# A nanobody against a nickel-type superoxide dismutase maturation protease

## The covered surface

The nanobody covers a patch made mostly of loops, with a few charged side chains contributed by strands. The patch belongs to the nickel-type superoxide dismutase maturation protease of an Actinomycetota bacterium, and the sequence shown may be a single domain of it.

Target: MHLPWFRATVEGLSMIPVLAPGERVLVRRTRDLAPGDVVVARDPEDRLVVKRVVRAETTADGQPGWWLEGDNAAASTDSRAYGVVPTTAILGRVIRQKVPPR

Starting nanobody: QVQLVESGGGLVQAGGSLRLSCTASGRTSSIKATAWFRQAPGKEREFLATVNFVNGKTYYMDSVKGRFTISRDKGKNTVYLQMDSLKPEDTAVYYCTALLDLATERLYWGQGTQVTVSS

Predicted complex (target, then binder):
Amino acid sequence: MHLPWFRATVEGLSMIPVLAPGERVLVRRTRDLAPGDVVVARDPEDRLVVKRVVRAETTADGQPGWWLEGDNAAASTDSRAYGVVPTTAILGRVIRQKVPPR
Amino acid sequence: QVQLVESGGGLVQAGGSLRLSCTASGRTSSIKATAWFRQAPGKEREFLATVNFVNGKTYYMDSVKGRFTISRDKGKNTVYLQMDSLKPEDTAVYYCTALLDLATERLYWGQGTQVTVSS
Repeated sequence: MHLPWFRATVEGLSMIPVLAPGERVLVRRTRDLAPGDVVVARDPEDRLVVKRVVRAETTADGQPGWWLEGDNAAASTDSRAYGVVPTTAILGRVIRQKVPPR
Repeated sequence: QVQLVESGGGLVQAGGSLRLSCTASGRTSSIKATAWFRQAPGKEREFLATVNFVNGKTYYMDSVKGRFTISRDKGKNTVYLQMDSLKPEDTAVYYCTALLDLATERLYWGQGTQVTVSS
């Protein structure tokens, strides 16, 4: 079953101060993105990450993609290290912060 | 890769102070940041404060800003949480954490130290 939303718990320090570790968020399963959006994505090692969309950018092989950065640069590995993230690696856009536990 | 041991917890009256210590061993030169969390009975774990080891910058959650101070002693691989103006609602198990690998963003956790603030 594929719900149009899912809950995620923020880990790590890369989105301080906007998202703190342990914070629950609601994520909409969408690829309708814009600069400034916060997204859940798969990095090149298939790890789940939470980062901010900086801009749209085409991948090296010509596919749609996004340049992603953590708000806390000193604690973030993101597009500055591994480049453009393809749209197919985006799981969704954060639409709510501080979601209560179930 | 690293082990973290918290100490300095205990019982204190409201308005009092405690200083928690977190000593790291193992691959301590790889630590990029440390952070303190707490978990009160029946509540979810709460992030409190962090210090970045690369640039020395700190960040505090509003619930503790102005009362708690995170600091580091590079020579002893030790991070501190100075807790002032303690309130009964600060009663919790306090955890030290470390971030070593920015790619995984996984935190390494200590075992925790109990702080109890009596009214």

All structures and outcomes here come from comparing computed models, not from measurement. Numbering runs sequentially along each chain and follows no antibody scheme.

One target loop region presents L13, S14, I16, P17, A20 and P21. Binder framework residues F37 and F47 cover target P21, with F47 also reaching I16 and A20, and binder Y59 in CDR2 lies against target I16 and P17. A second target loop, N72 to T77, faces CDR2 and CDR3. Salt bridges join binder E44 to target R24 and binder E105 to target K51.

Each mutant is made from, and compared with, the template: the best design up to that point.

## CDR3 and CDR2 beside target A74 and A75

With L to W at position 102, in CDR3, the binder is predicted to hold the target more loosely. The leucine rests against target A75, whereas the tryptophan mutant cannot be placed reliably. A rigid double ring may be too bulky beside this loop of small residues. The template keeps its leucine.

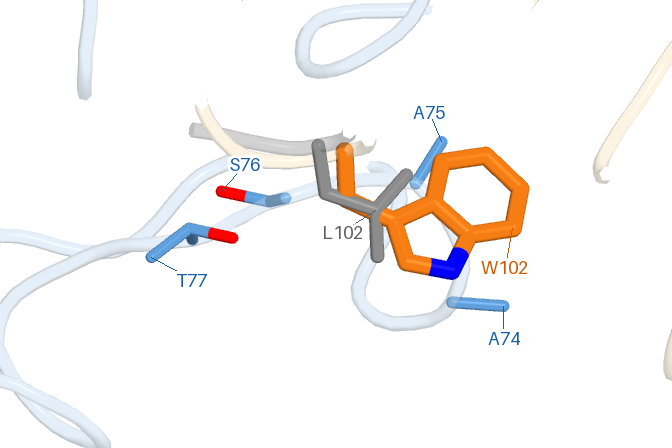
L to W at position 102 beside target A74, A75, S76 and T77, with the old side chain gray, the new one orange and target residues blue. Here and below, any dashes link polar atoms that lie close in one sampled model; the description keeps to bonds found in a majority of the models.

After N to L at position 55, in CDR2, the modelled grip is about the same as before. The asparagine only grazes target A74, and the leucine finds no lasting partner. Elsewhere, binder L99 gains contact with target A75, binder L107 meets target L13, and binder E105 hydrogen-bonds to the backbone of target T77, while binder A103 loses its packing against T77. This reshuffling brings no clear benefit, and the mutation is dropped.

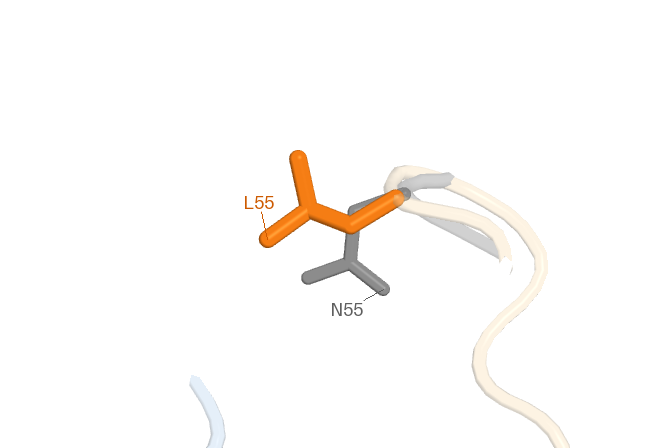
N to L at position 55, with the old binder laid onto the new pose and no target residue near enough to draw.

## Around target L13, S14 and K51

The next mutant combines N to S at position 55, L to Y at 99, L to I at 102 and E to V at 105. Its predicted affinity declines from the template's. No dependable pose emerges, and the mutations cannot be judged separately. One suspect is valine, which can replace neither the hydrogen bond from binder E105 to target S14 nor its salt bridge with target K51. The template stands.

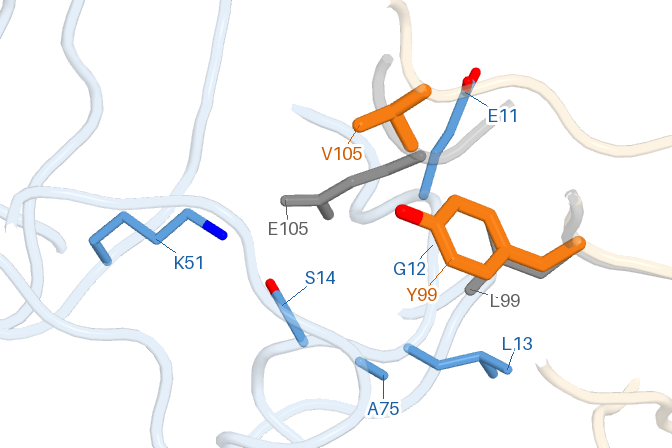
E to V at position 105 and L to Y at 99, laid onto the earlier pose near target L13, S14, K51 and A75.

Alone, L to Y at position 99 is predicted to impair binding. This CDR3 leucine makes a hydrophobic contact with target L13, and with tyrosine the binder's placement becomes uncertain. A longer, flat side chain ending in a hydroxyl may fit poorly where a compact aliphatic one sits. Leucine stays.

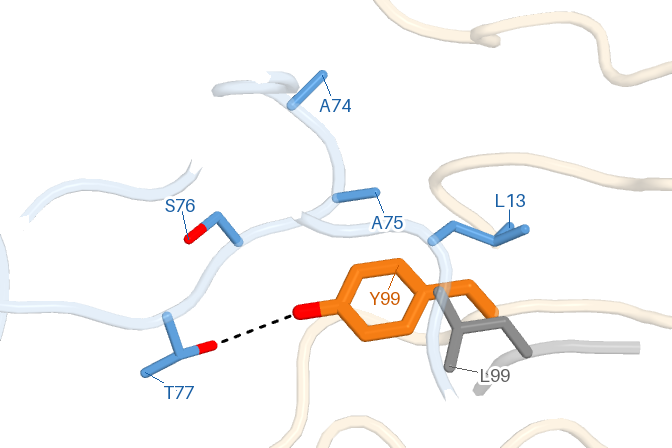
L to Y at position 99 near target L13 and A74 to T77.

The mutant with T to V at position 50, in CDR2, looks like a worse binder than the template in the models. The threonine only skims target L13, yet the valine mutant has no trustworthy pose. The two side chains are nearly the same shape, so the hydroxyl may matter, though the contacts do not show how. Threonine is retained.

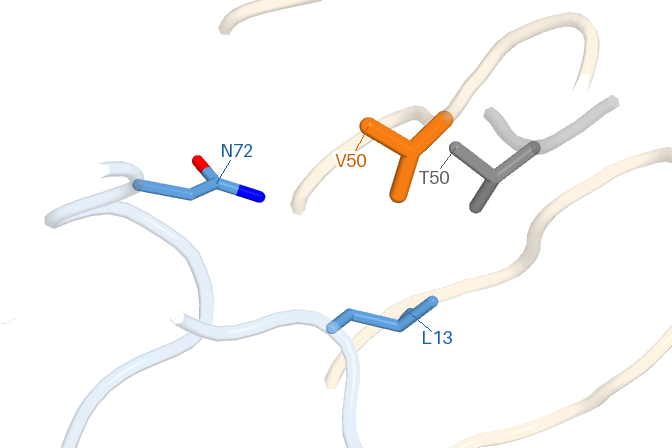
T to V at position 50 near target L13 and N72.

The computed affinity conferred by Y to E at position 59, L to V at 102, T to I at 104 and E to T at 105 trails that of the template. The original residues touch target I16 and P17, A75, R47, and S14 and K51, respectively, and the mutant has no settled pose. Putting a charge against nonpolar I16 and P17 while removing the partner of K51 could be costly, but no single cause is isolated. None is kept.

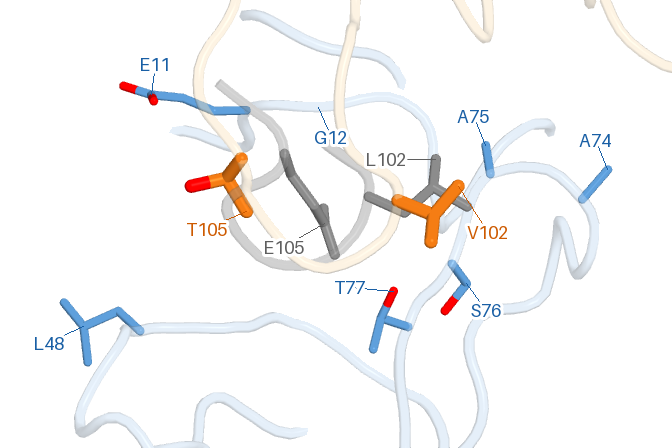
E to T at position 105 and L to V at 102, laid onto the earlier pose near target E11, G12, L48 and A74 to T77.

Once E to H at position 105 is introduced alone, the binder is expected to bind more loosely. Its position on the target becomes unclear. Histidine is mostly uncharged at neutral pH and cannot stand in for a carboxylate that pairs with target K51 and accepts a hydrogen bond from target S14. Every mutant lacking this glutamate has fallen behind, which suggests that the charge matters. E105 remains.

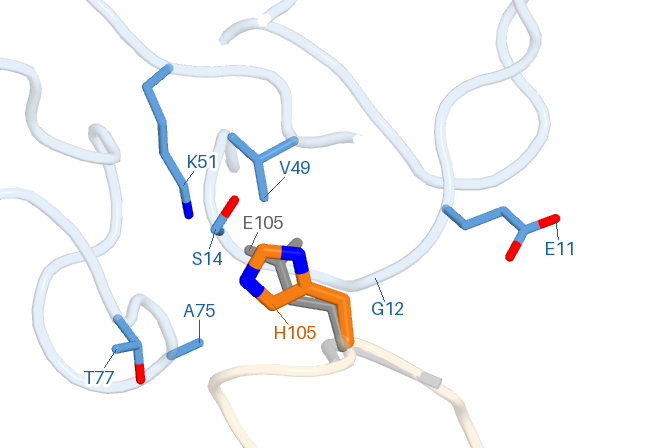
E to H at position 105 among target residues including S14, K51, A75 and T77.

## The target loop from N72 to T77

With N to L at position 52, in CDR2, the predicted grip is tighter than before. The asparagine brushes target A74 and A75, and the leucine keeps those light contacts while also reaching target L13 and N72. A nonpolar side chain of similar size plausibly suits this partly hydrophobic spot, because it has no amide to strip of water. This mutant becomes the template.

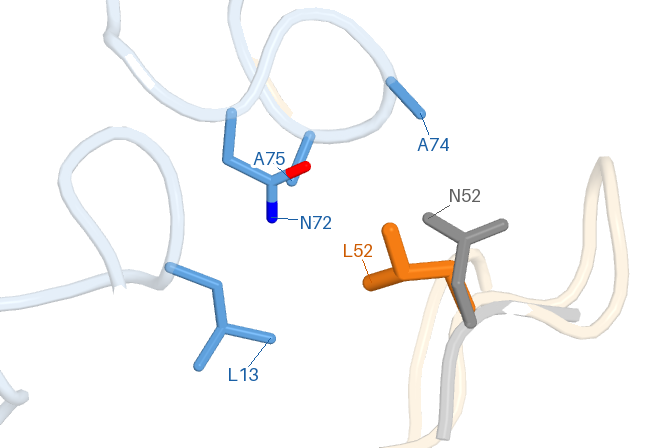
N to L at position 52 near target L13, N72, A74 and A75.

For V to D at position 54, also in CDR2, the prediction is a decline in affinity. The valine lightly touches target A74, and the aspartate mutant cannot be positioned with confidence. Alanine offers a carboxylate no charged partner, so bringing one close may carry a cost without a return. The mutation is discarded.

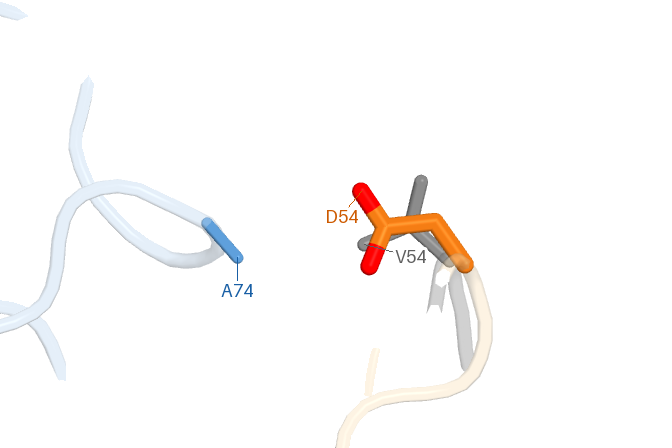
V to D at position 54 beside target A74.

L to K at position 102 is predicted to improve binding. Where the leucine meets target A75, the lysine lies along both A74 and A75, and its backbone hydrogen-bonds to target T77. A slender, flexible chain may follow this loop in a way that tryptophan cannot.

Binder L99, E105 and L107 gain the same contacts seen with leucine at 55. Those brought no benefit there, which points toward the lysine's own contacts as the cause. Binder E44, A103 and T104 lose their packing against target P101, T77 and R47, respectively. K102 joins L52 in the template.

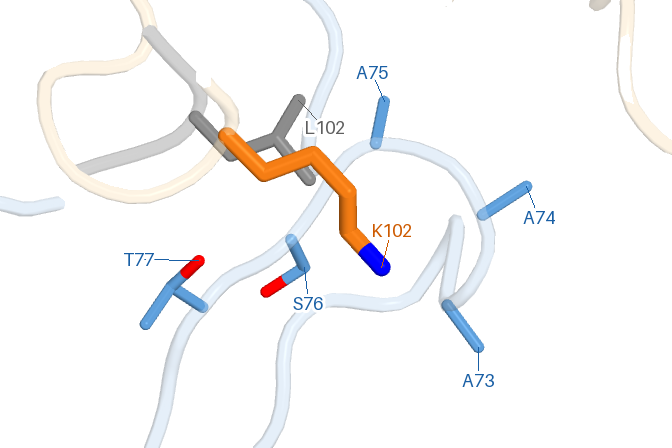
L to K at position 102 along target A73 to T77.

## CDR1 and the neighbouring loops

A mutant with A to G at position 33, V to P at 54, Y to I at 59 and L to S at 107 looks like a far worse binder in the models. No credible pose is found. In the template, binder Y59 covers target I16 and P17, binder L107 and, faintly, A33 touch target L13, and binder V54 grazes target A74. The set trims hydrophobic surface, and glycine and proline may also disturb the loops, but the blame cannot be divided. The template is unchanged.

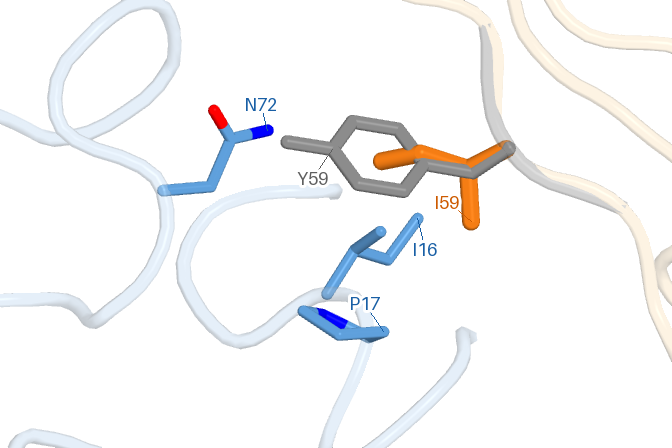
Y to I at position 59, laid onto the earlier pose near target I16, P17 and N72.

The predicted affinity conferred by T to N at position 28, in CDR1, exceeds that of the template. Neither residue makes a persistent contact with the target, so the contacts do not explain the gain. N28 is carried forward.

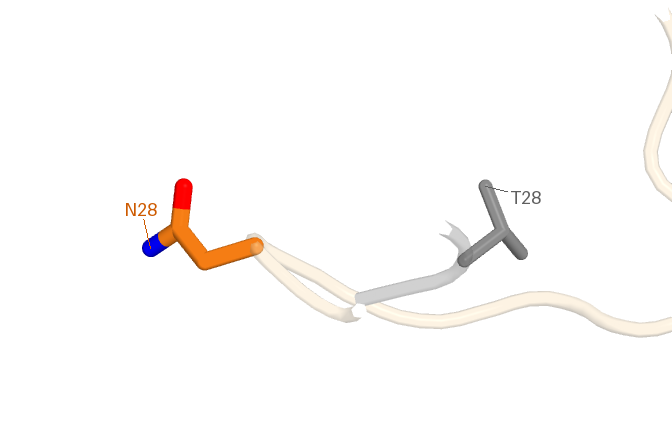
T to N at position 28, with the old binder laid onto the new pose and no target residue close enough to show.

With A to S at position 103, in CDR3, the binder is expected to bind about as before. Both residues merely brush target R47 and T77, and the added hydroxyl gains no hydrogen bond to the target. The template keeps alanine.

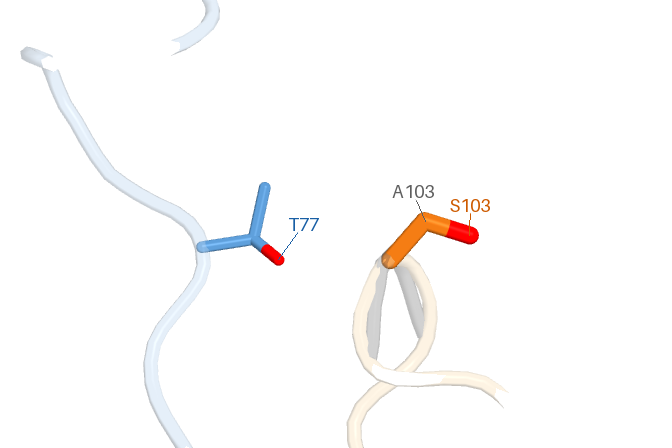
A to S at position 103 beside target T77.

After T to I at position 50, L to Q at 52, Y to L at 59 and L to D at 99, the modelled grip is far looser. The complex has no reliable arrangement. In the template, binder L52 now sits against target N72 and binder L99 against target A75, and both become polar here. The mutant also gives up the ring over target I16 and P17 and the threonine near target L13 and I16. Any of these could contribute, and all are dropped.

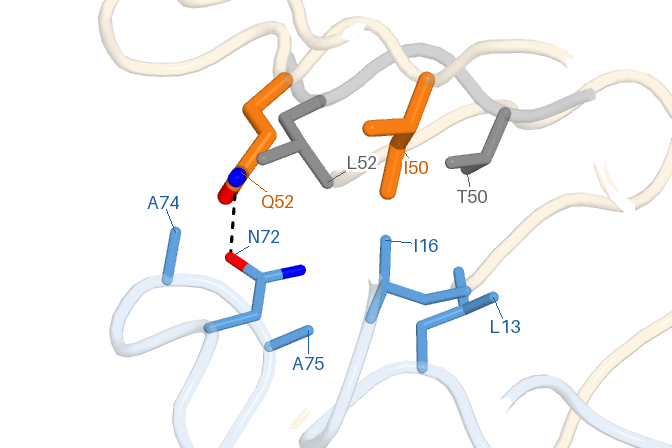
L to Q at position 52 and T to I at 50 near target L13, I16, N72, A74 and A75.

For K to Y at position 32, F to A at 53, V to S at 54 and A to S at 103 together, predicted affinity improves on the template's. Binder Y32 lightly touches target A74, where the lysine had no regular contact. Position 53 stays clear of the target, S54 and S103 keep their predecessors' faint contacts, and binder F47 gains packing against target L13. Serine at 103 made little difference alone, so the benefit may lie with the others, but none can be credited individually. All four enter the template.

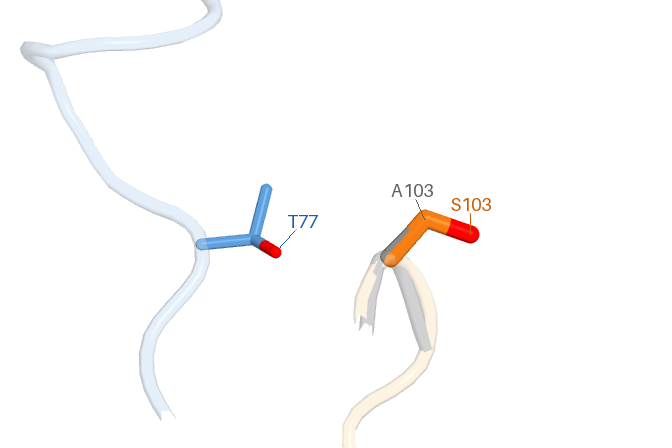
A to S at position 103 next to target T77.

On its own, L to D at position 99 is expected to impair binding severely. The leucine lies against target A75, and the aspartate mutant yields no convincing pose. Burying a charge at this nonpolar contact is a likely cost. Together with the tyrosine result, this suggests that both shape and hydrophobicity count here. Leucine stays.

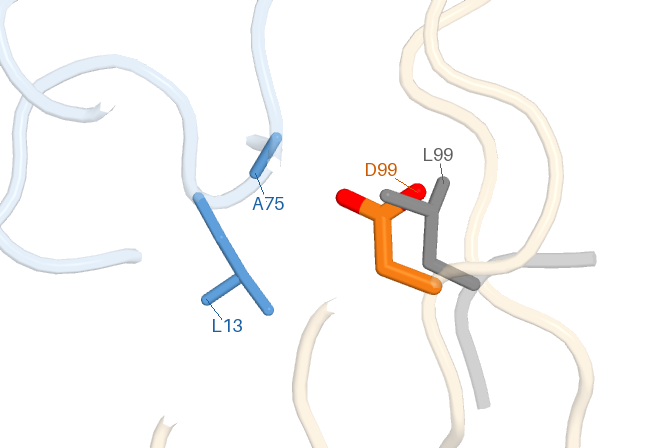
L to D at position 99 near target L13 and A75.

The mutant with S to A at position 54 looks, in the models, neither better nor worse than the template. The serine's faint contact with target A74 fades with alanine, so its hydroxyl seems to contribute little. The template keeps serine.

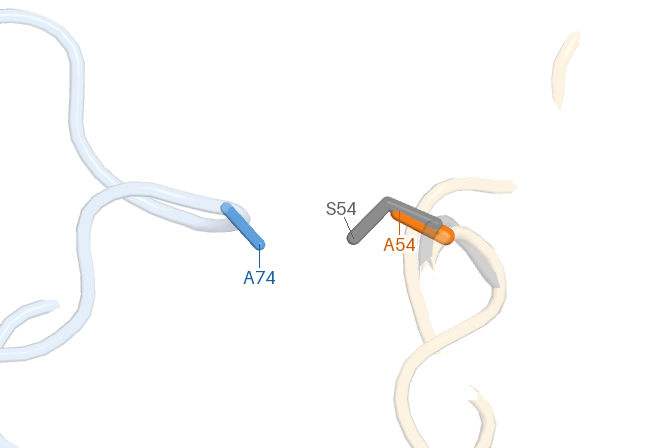
S to A at position 54 beside target A74.

## The whole interface

The best design overall carries N28, Y32, L52, A53, S54, K102 and S103. It is predicted to bind far better than the starting nanobody, and its interface is modelled with confidence.

Final nanobody: QVQLVESGGGLVQAGGSLRLSCTASGRNSSIYATAWFRQAPGKEREFLATVLASNGKTYYMDSVKGRFTISRDKGKNTVYLQMDSLKPEDTAVYYCTALLDKSTERLYWGQGTQVTVSS

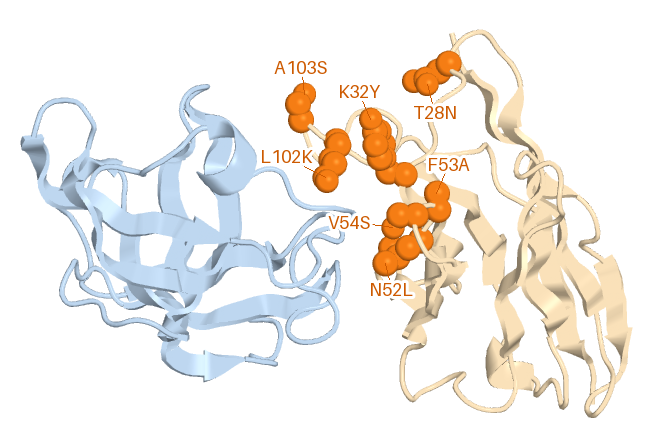
The final complex, with the target pale blue, the binder pale orange and side chains that differ from the start as orange spheres.

The predictions favor hydrophobic cover for the target's nonpolar patch. Binder F37 meets target P21, F47 spans L13, I16, A20 and P21, Y59 covers I16 and P17, M61 meets A20, and L107 meets L13. None of these binder residues was mutated alone, so their roles are inferred mainly from contacts.

At the target's N72 to T77 loop, the models prefer leucine at binder positions 52 and 99 and lysine at 102. That lysine runs along target A74, A75 and S76, hydrogen-bonds to the backbone of A73, and bonds to T77 through its own backbone. The target's basic residues are met by acids: binder E105 pairs with target K51 and bonds to the T77 backbone, while binder E44, never varied, pairs with target R24.

Small, uncharged residues appear acceptable at binder positions 54 and 103, and asparagine is favored at 28 for no visible reason. The predictions argue against large aromatics at 99 or 102, aspartate at 54 or 99, valine in place of T50, and giving up the glutamate at 105.